# Fitting a minibinder to an aromatic helical surface

Exposed tryptophan, tyrosine and leucine side chains pose a problem of fit: a binder must cover their uneven, greasy surface while satisfying the polar groups among them. Such a site lies on the target here, the reverse transcriptase zinc-binding domain from Thalictrum thalictroides.

Target sequence: MQNWSSVSELLLNWPTFNNSDVAAEIWARLPYVVLWCIWRQRNDVIFNNGTADTRKLMLIIKATSWTWLNMSERAMDLRKKIQFTDLLFGWRYVMSEQW

Starting minibinder, 68 residues: MSKKEEKKKKLKELRRIVSRAIKLGLPREFVYPIIVYMADDPSDYKEFLKEVKKVYKENGLHFPFPPQ

Predicted starting complex, target first:
Amino acid sequence: MQNWSSVSELLLNWPTFNNSDVAAEIWARLPYVVLWCIWRQRNDVIFNNGTADTRKLMLIIKATSWTWLNMSERAMDLRKKIQFTDLLFGWRYVMSEQW
Amino acid sequence: MSKKEEKKKKLKELRRIVSRAIKLGLPREFVYPIIVYMADDPSDYKEFLKEVKKVYKENGLHFPFPPQ
């Protein structure tokens, strides 16, 4: 249950990292990805008899995080250094390798 | 804060959010849930969408999709 003030504060105040790793590119996009995925899940529940399933939501967030890297030349170049399965099954390792 | 001042603040925040997302290369469709969260009525929605189109144009882009 979020209002505009909370959404705007999240997006505008989200911390950034000055590294050149794929993790930094994923991190920068993550609040947008999460909000988009929650919105999509809500619409699926309302209009298509879907169920709110946290495990399914997490899988979609990982897949969307992967997909949205291909919209920037730099992010795409960094994505080529890993596999989707690295992100899907090793999210913690991919995201925790940054300094 | 008046309703007019609140809308002006929302427009300013919206512009910053969209500009940042453009720099990140995000898909243009992300704006729709953002505008729905912001808008109190259909008139607000139309105004905020117009502002989003303006931000894309200022960045040399077409919204919602580039021409062929």
């Amino acid at each position: 249950m979020q209002n505009w003030s909370s959404v705007s504060e999240l997006l505008l105040n989200w911390p950034t990292f000055n590294n050149s790793d794929v993790a930094a590119e994923i991190w920068a996009r993550l609040p947008y990805v999460v909000l988009w995925c929650i919105w999509r899940q809500r619409n699926d529940v309302i209009f298509n008899n879907g169920t709110a399933d946290t495990r399914k939501l997490m899988l979609i967030i990982k897949a969307t995080s992967w997909t949205w890297l291909n919209m920037s030349e730099r992010a795409m170049d960094l994505r080529k250094k890993i596999q989707f399965t690295d992100l899907l099954f090793g999210w913690r390792y991919v995201m925790s390798e940054q300094w | 804060m008046s309703k007019k001042e609140e809308k002006k603040k929302k427009l300013k925040e919206l512009r910053r959010i969209v500009s940042r997302a453009i720099k990140l290369g995000l898909p243009r469709e992300f704006v729709y849930p953002i505008i729905v969260y912001m808008a109190d009525d259909p008139s607000d929605y139309k105004e905020f969408l117009k502002e989003v189109k303006k931000v894309y144009k200022e960045n040399g882009l077409h919204f919602p999709f580039p021409p062929q």

All structures and binding changes here are computed predictions, not laboratory measurements.

At the start, binder helix 1 lies along target W4, S8, L11, L12 and Y32. The following loop meets target W68 and M71, and helix 2 reaches target W36 and W39. Each mutant is made from, and compared with, the best design so far, called the parent. Edits always name binder residues.

## 1. L14E+E29L+I34L

Relative to the parent, L14E+E29L+I34L is predicted to be detrimental to binding. In the parent, L14 of helix 1 grazes target W4, while I34 and E29 of helix 2 rest on target W4 and W36, respectively. The mutant cannot be placed reliably. A new charge near a tryptophan may be costly, but the edits cannot be judged separately.

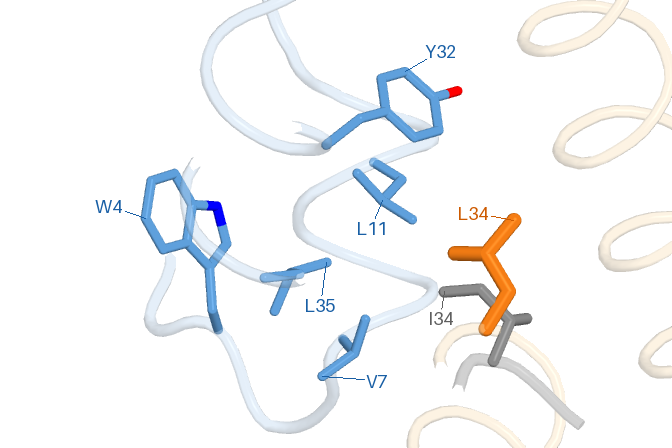
Binder I34L with target W4, V7, L11, Y32 and L35, showing the old side chain in gray, the new one in orange and target residues in blue. Each close-up shows one of several predicted models, with close polar atoms joined by dashes; the text follows the consensus of the predictions, so the two can differ.

## 2. E13S

It would seem that E13S leaves predicted affinity lower. From helix 1, the parent's E13 hydrogen-bonds to target W4 and S8 and leans on target L12. With serine, no dependable complex emerges, plausibly because its short side chain cannot span those partners.

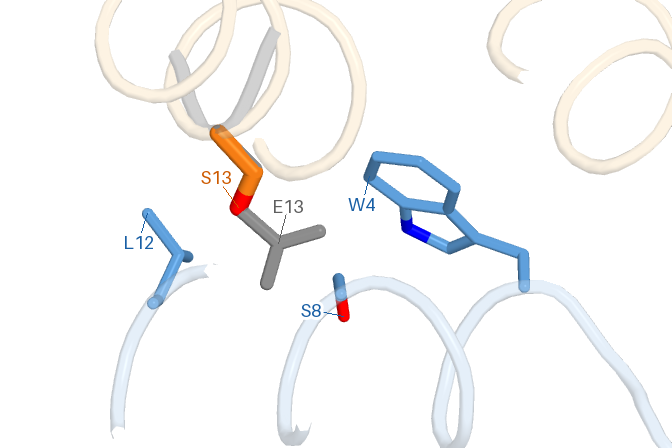
Binder E13S beside target W4, S8 and L12.

## 3. A21T+L24A+F30M

With A21T+L24A+F30M, computed binding is down against the parent. Binder A21 and L24 in helix 1 and F30 in helix 2 originally gather around target Y32. The mutant's placement is uncertain. Adding a branch, shortening a leucine and removing a ring may together spoil the fit around that tyrosine.

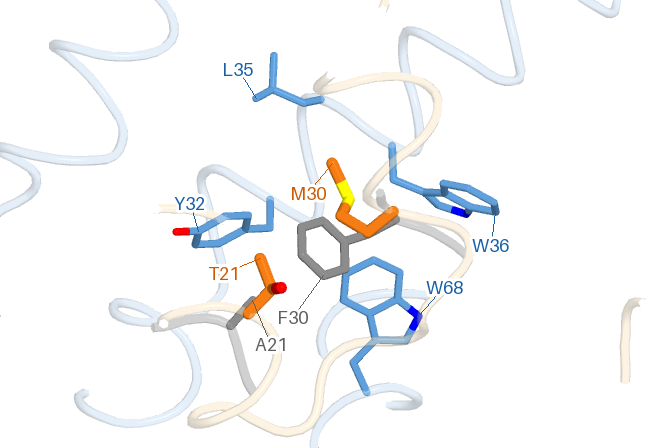
Binder F30M and A21T with target Y32, L35, W36 and W68.

## 4. L26R

L26R is expected to harm binding relative to the parent. The binder's loop leucine nestles against target R29, Y32 and W68, whereas the arginine mutant finds no well-defined position. A likely reason is that it trades compact hydrophobic packing for a positive charge next to the target's own arginine.

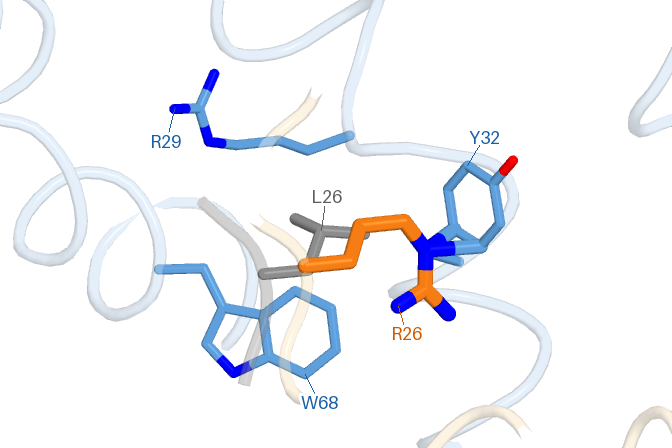
Binder L26R among target R29, Y32 and W68.

## 5. F30T+V36I+M38N

F30T+V36I+M38N appears to leave modelled affinity about where it was, so these helix 2 edits are not carried forward. Binder T30 touches target W68 where F30 touched target Y32, and binder I36 stays on target W39. Binder N38 exchanges methionine's contact with target W4 for a hydrogen bond to target S8.

Elsewhere, binder I34 gains target L11, Y32 and L35, while binder E13 loses its hydrogen bond to target S8. The gains and losses may simply cancel.

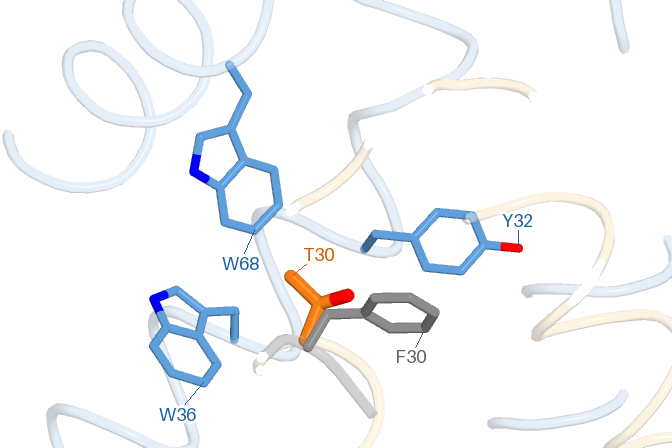
Binder F30T near target Y32, W36 and W68.

## 6. L14M+L24W+P27A

L14M+L24W+P27A sends predicted binding down from the parent's level. At the end of helix 1, binder L24 fits against target A28, R29 and Y32, and the loop's P27 lies on target W68 and M71. The mutant's contacts are unresolved. Tryptophan may be too bulky, or alanine may loosen the loop, and a contribution from L14M cannot be excluded.

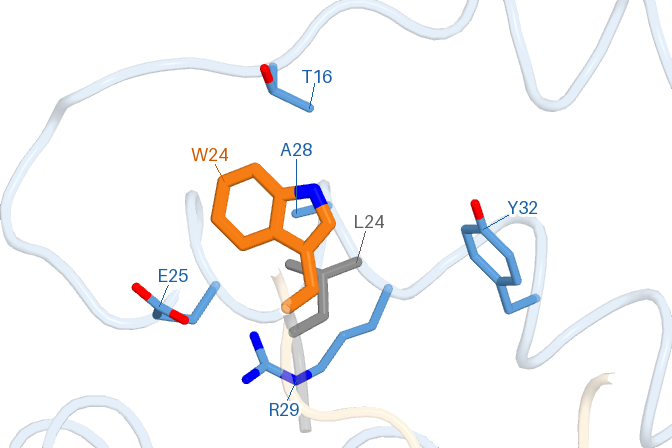
Binder L24W with target T16, E25, A28, R29 and Y32.

## 7. E13R+A21L

Compared with the parent, E13R+A21L is computed to be detrimental to binding. These helix 1 edits reverse the charge facing target W4 and S8 and enlarge the side chain against target Y32. No trustworthy arrangement results. Arginine's side chain cannot accept hydrogen bonds as glutamate's does, and leucine may crowd the tyrosine, so either could be responsible.

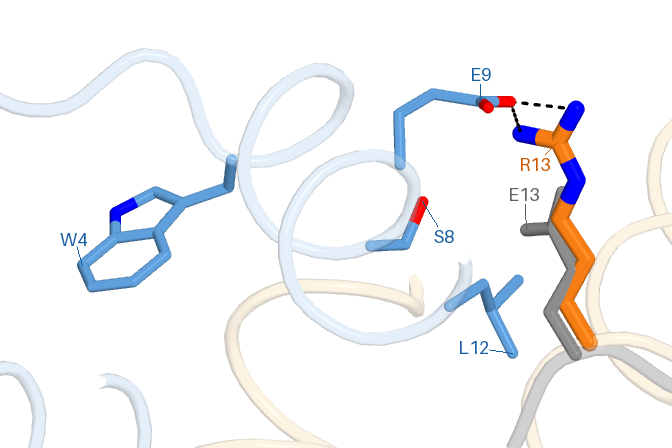
Binder E13R beside target W4, S8, E9 and L12.

## 8. M38L

M38L would seem to leave predicted affinity lower. The parent's M38, in helix 2, lies against target W4, and the mutant has no clear binding mode. Branched leucine may fit less well than flexible methionine. Yet mutant 5 tolerates asparagine here, perhaps helped by its hydrogen bond or the accompanying edits, so methionine is not indispensable.

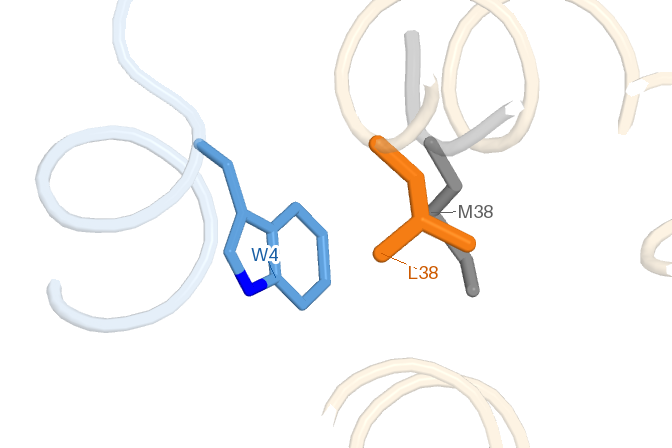
Binder M38L next to target W4.

## 9. I17N+A21Y

With I17N+A21Y, modelled binding falls below the parent's. In helix 1, binder I17 covers target W4, S8, L11 and L12 and makes a backbone hydrogen bond to target Y32, which binder A21 also touches. The mutant's position is unsettled. Asparagine may suit this largely greasy patch poorly, and tyrosine may need more room than alanine leaves.

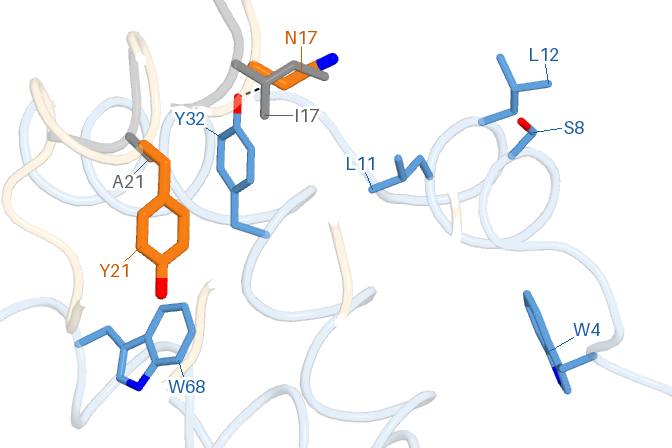
Binder I17N and A21Y with target W4, S8, L11, L12, Y32 and W68.

## 10. K10A+A21R+I34K

K10A+A21R+I34K is predicted to weaken binding relative to the parent. Binder K10 in helix 1 and I34 in helix 2 both contact target W4 beforehand, and binder A21 contacts target Y32. No reliable contacts can be assigned afterward. Burying two long, charged side chains could be expensive, as could trimming the lysine.

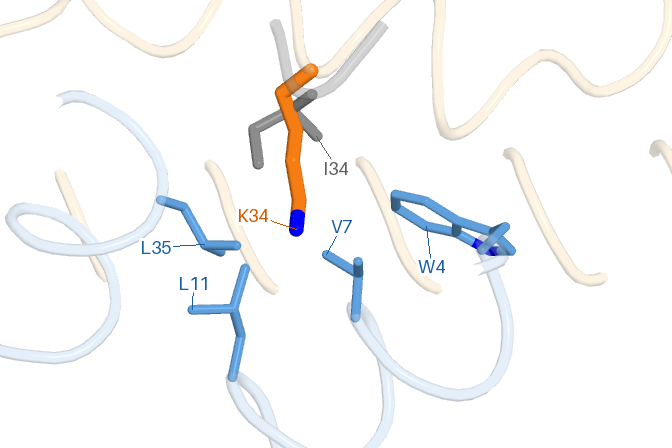
Binder I34K, laid onto the parent's pose, with target W4, V7, L11 and L35.

## 11. L24F

It appears that L24F leaves computed affinity lower. The leucine ending binder helix 1 sits against target A28, R29 and Y32, with a backbone hydrogen bond to that arginine. Phenylalanine yields no convincing complex. Since alanine and tryptophan also appear here in weaker mutants, leucine's shape probably matters as well as its hydrophobicity.

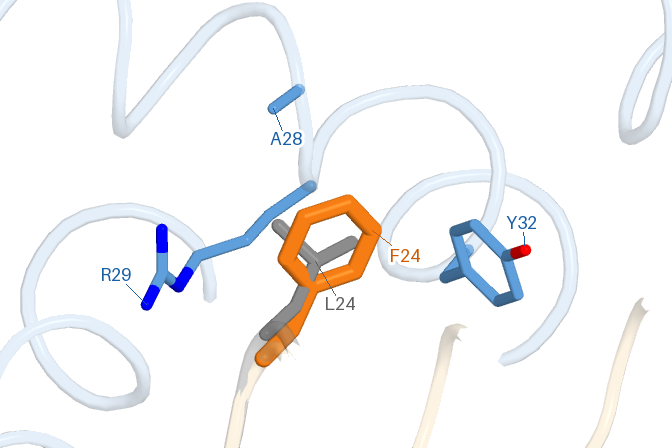
Binder L24F beside target A28, R29 and Y32.

## 12. R20M+G25Y+L26Q

For R20M+G25Y+L26Q, predicted binding is down versus the parent. Binder R20, in helix 1, hydrogen-bonds to the backbone of target L11 and L12, which methionine's side chain cannot do. In the loop, tyrosine replaces a glycine that only brushes target M71, and polar glutamine replaces the leucine against target R29, Y32 and W68. With the mutant's placement in doubt, any of these could contribute.

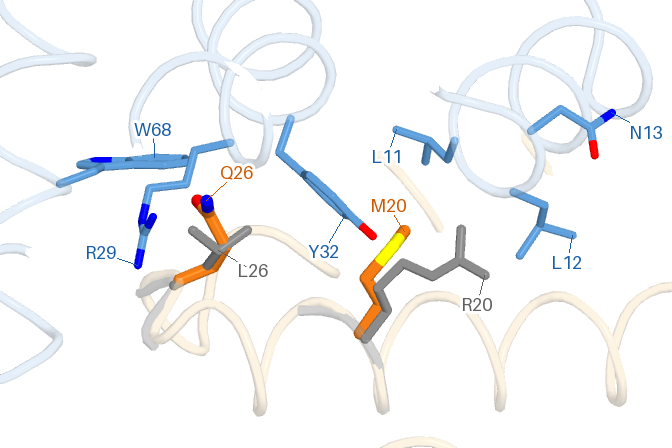
Binder L26Q and R20M, laid onto the parent's pose, with target L11, L12, N13, R29, Y32 and W68.

## 13. V36F+Y37F+Q68N

Relative to the parent, V36F+Y37F+Q68N is predicted to be beneficial for binding, and this mutant becomes the parent. In helix 2, binder F36 keeps valine's contact with target W39 and extends to target R42. Where binder Y37 only skimmed target W4 and W39, F37 settles against target V7, L35 and W39. The binder's last residue has no lasting contact before or after.

Binder E13 also gains packing on target S8, and the binder's own Y32 meets target W39, while binder K10 and M38 let go of target W4. Adding one ring and removing a hydroxyl from its neighbor plausibly improves hydrophobic burial, though no edit is tested alone.

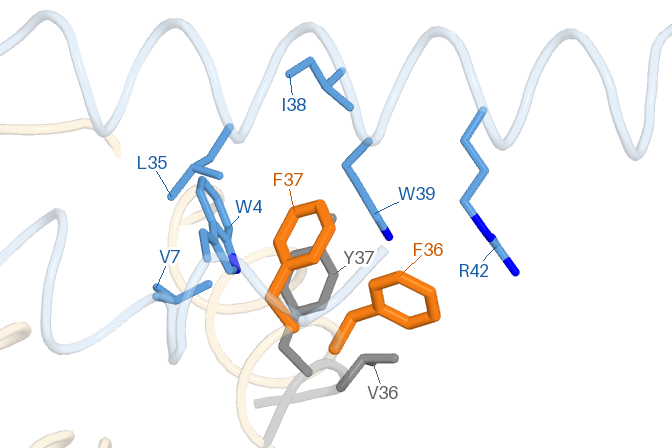
Binder Y37F and V36F with target W4, V7, L35, I38, W39 and R42.

## 14. R28E

It would seem that R28E leaves predicted affinity higher, so it joins the parent. Neither side chain at this helix 2 position holds a stable contact with the target, although nearby binder F30 gains one with target W68. Direct contacts do not explain the result, which may reflect a change in overall charge or local helix stability.

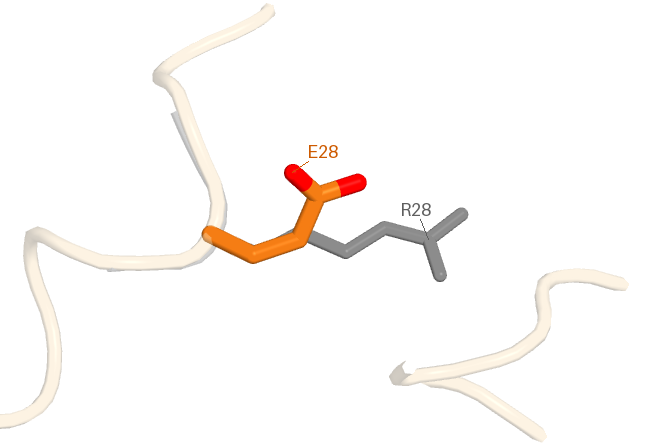
Binder R28E, with no target residue close enough to be drawn.

## 15. R16E+L26F+F37V

With R16E+L26F+F37V, computed binding is far down against the parent. The edits reverse a helix 1 charge beside target L12, enlarge the loop leucine against target R29, Y32 and W68, and remove the helix 2 ring from target V7, L35 and W39. No firm binding mode remains. Loop crowding and lost packing are plausible causes, but their shares are unknown.

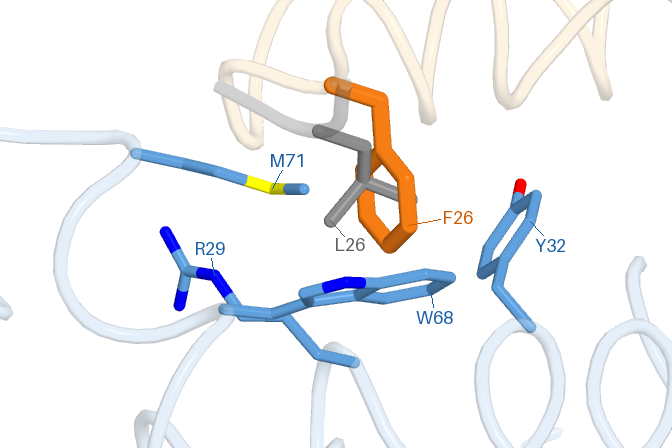
Binder L26F among target R29, Y32, W68 and M71.

## 16. R20L+F37I

R20L+F37I is expected to be strongly detrimental to binding compared with the parent. In helix 1, leucine cannot reproduce arginine's hydrogen bonds to the backbone of target L11 and L12. In helix 2, isoleucine offers target V7, L35 and W39 less surface than phenylalanine. The mutant cannot be positioned with confidence. Both positions also change in earlier weaker mutants, so either may matter.

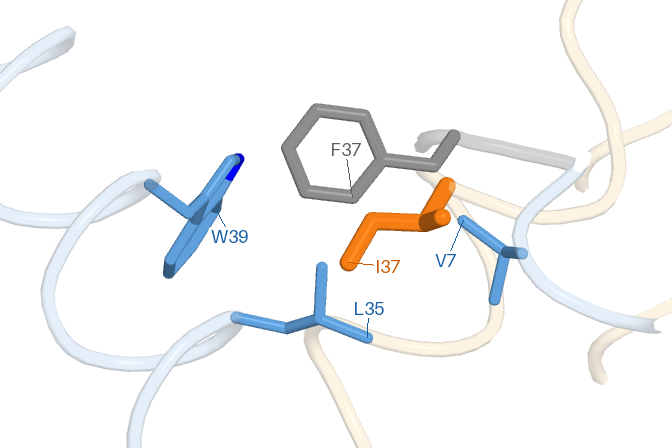
Binder F37I, laid onto the parent's pose, with target V7, L35 and W39.

## 17. G25R+Y32F

G25R+Y32F appears to leave modelled affinity higher, and both edits are kept. The loop glycine hardly reached target M71, whereas binder R25 lies against target M71 and S72. In helix 2, binder F32 retains tyrosine's contact with target W39. Arginine's reach may extend the interface, but losing the hydroxyl could also help.

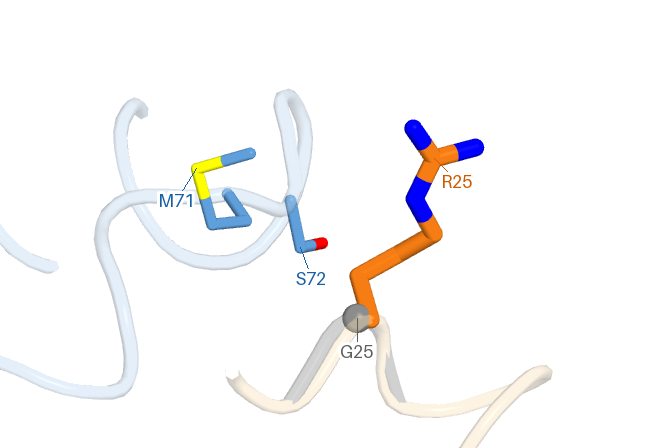
Binder G25R beside target M71 and S72.

## What this target wants from a binder

The best design is mutant 17, which carries G25R+R28E+Y32F+V36F+Y37F+Q68N. It is predicted to bind far better than the start, with a confidently modelled interface in which binder K10 and M38 again touch target W4.

Final sequence: MSKKEEKKKKLKELRRIVSRAIKLRLPEEFVFPIIFFMADDPSDYKEFLKEVKKVYKENGLHFPFPPN

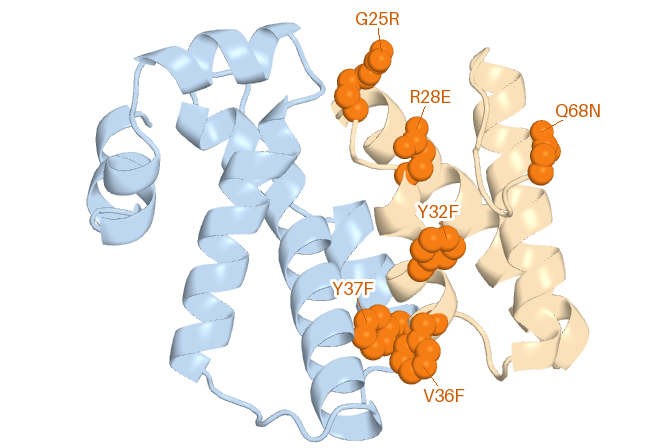
The final complex, with the target in pale blue, the binder in pale orange and side chains that differ from the start as orange spheres.

On binder helix 1, the predictions favor hydrogen-bonding side chains around a closely fitted hydrophobic center. Binder E13 addresses target W4 and S8, and binder R20 the backbone of target L11 and L12. Hydrophobic I17, small A21 and L24 of the binder surround target Y32. In the binder's loop, the predictions favor leucine at 26 against target R29, Y32 and W68, with room for arginine at 25.

On binder helix 2, they favor phenylalanines at 32, 36 and 37 around target W39, the last also reaching target V7 and L35. Methionine suits binder position 38, and glutamate is preferred to arginine at 28 despite lying outside the interface.

Single edits argue most directly against serine at binder position 13, phenylalanine at 24, arginine at 26 and leucine at 38. Combined edits suggest, less firmly, avoiding a polar residue at 17, loss of arginine at 20, anything larger than alanine at 21 and smaller aliphatic side chains at 37. Even on this greasy surface, the predictions favor matching each side chain's shape to its place over simply adding hydrophobic bulk.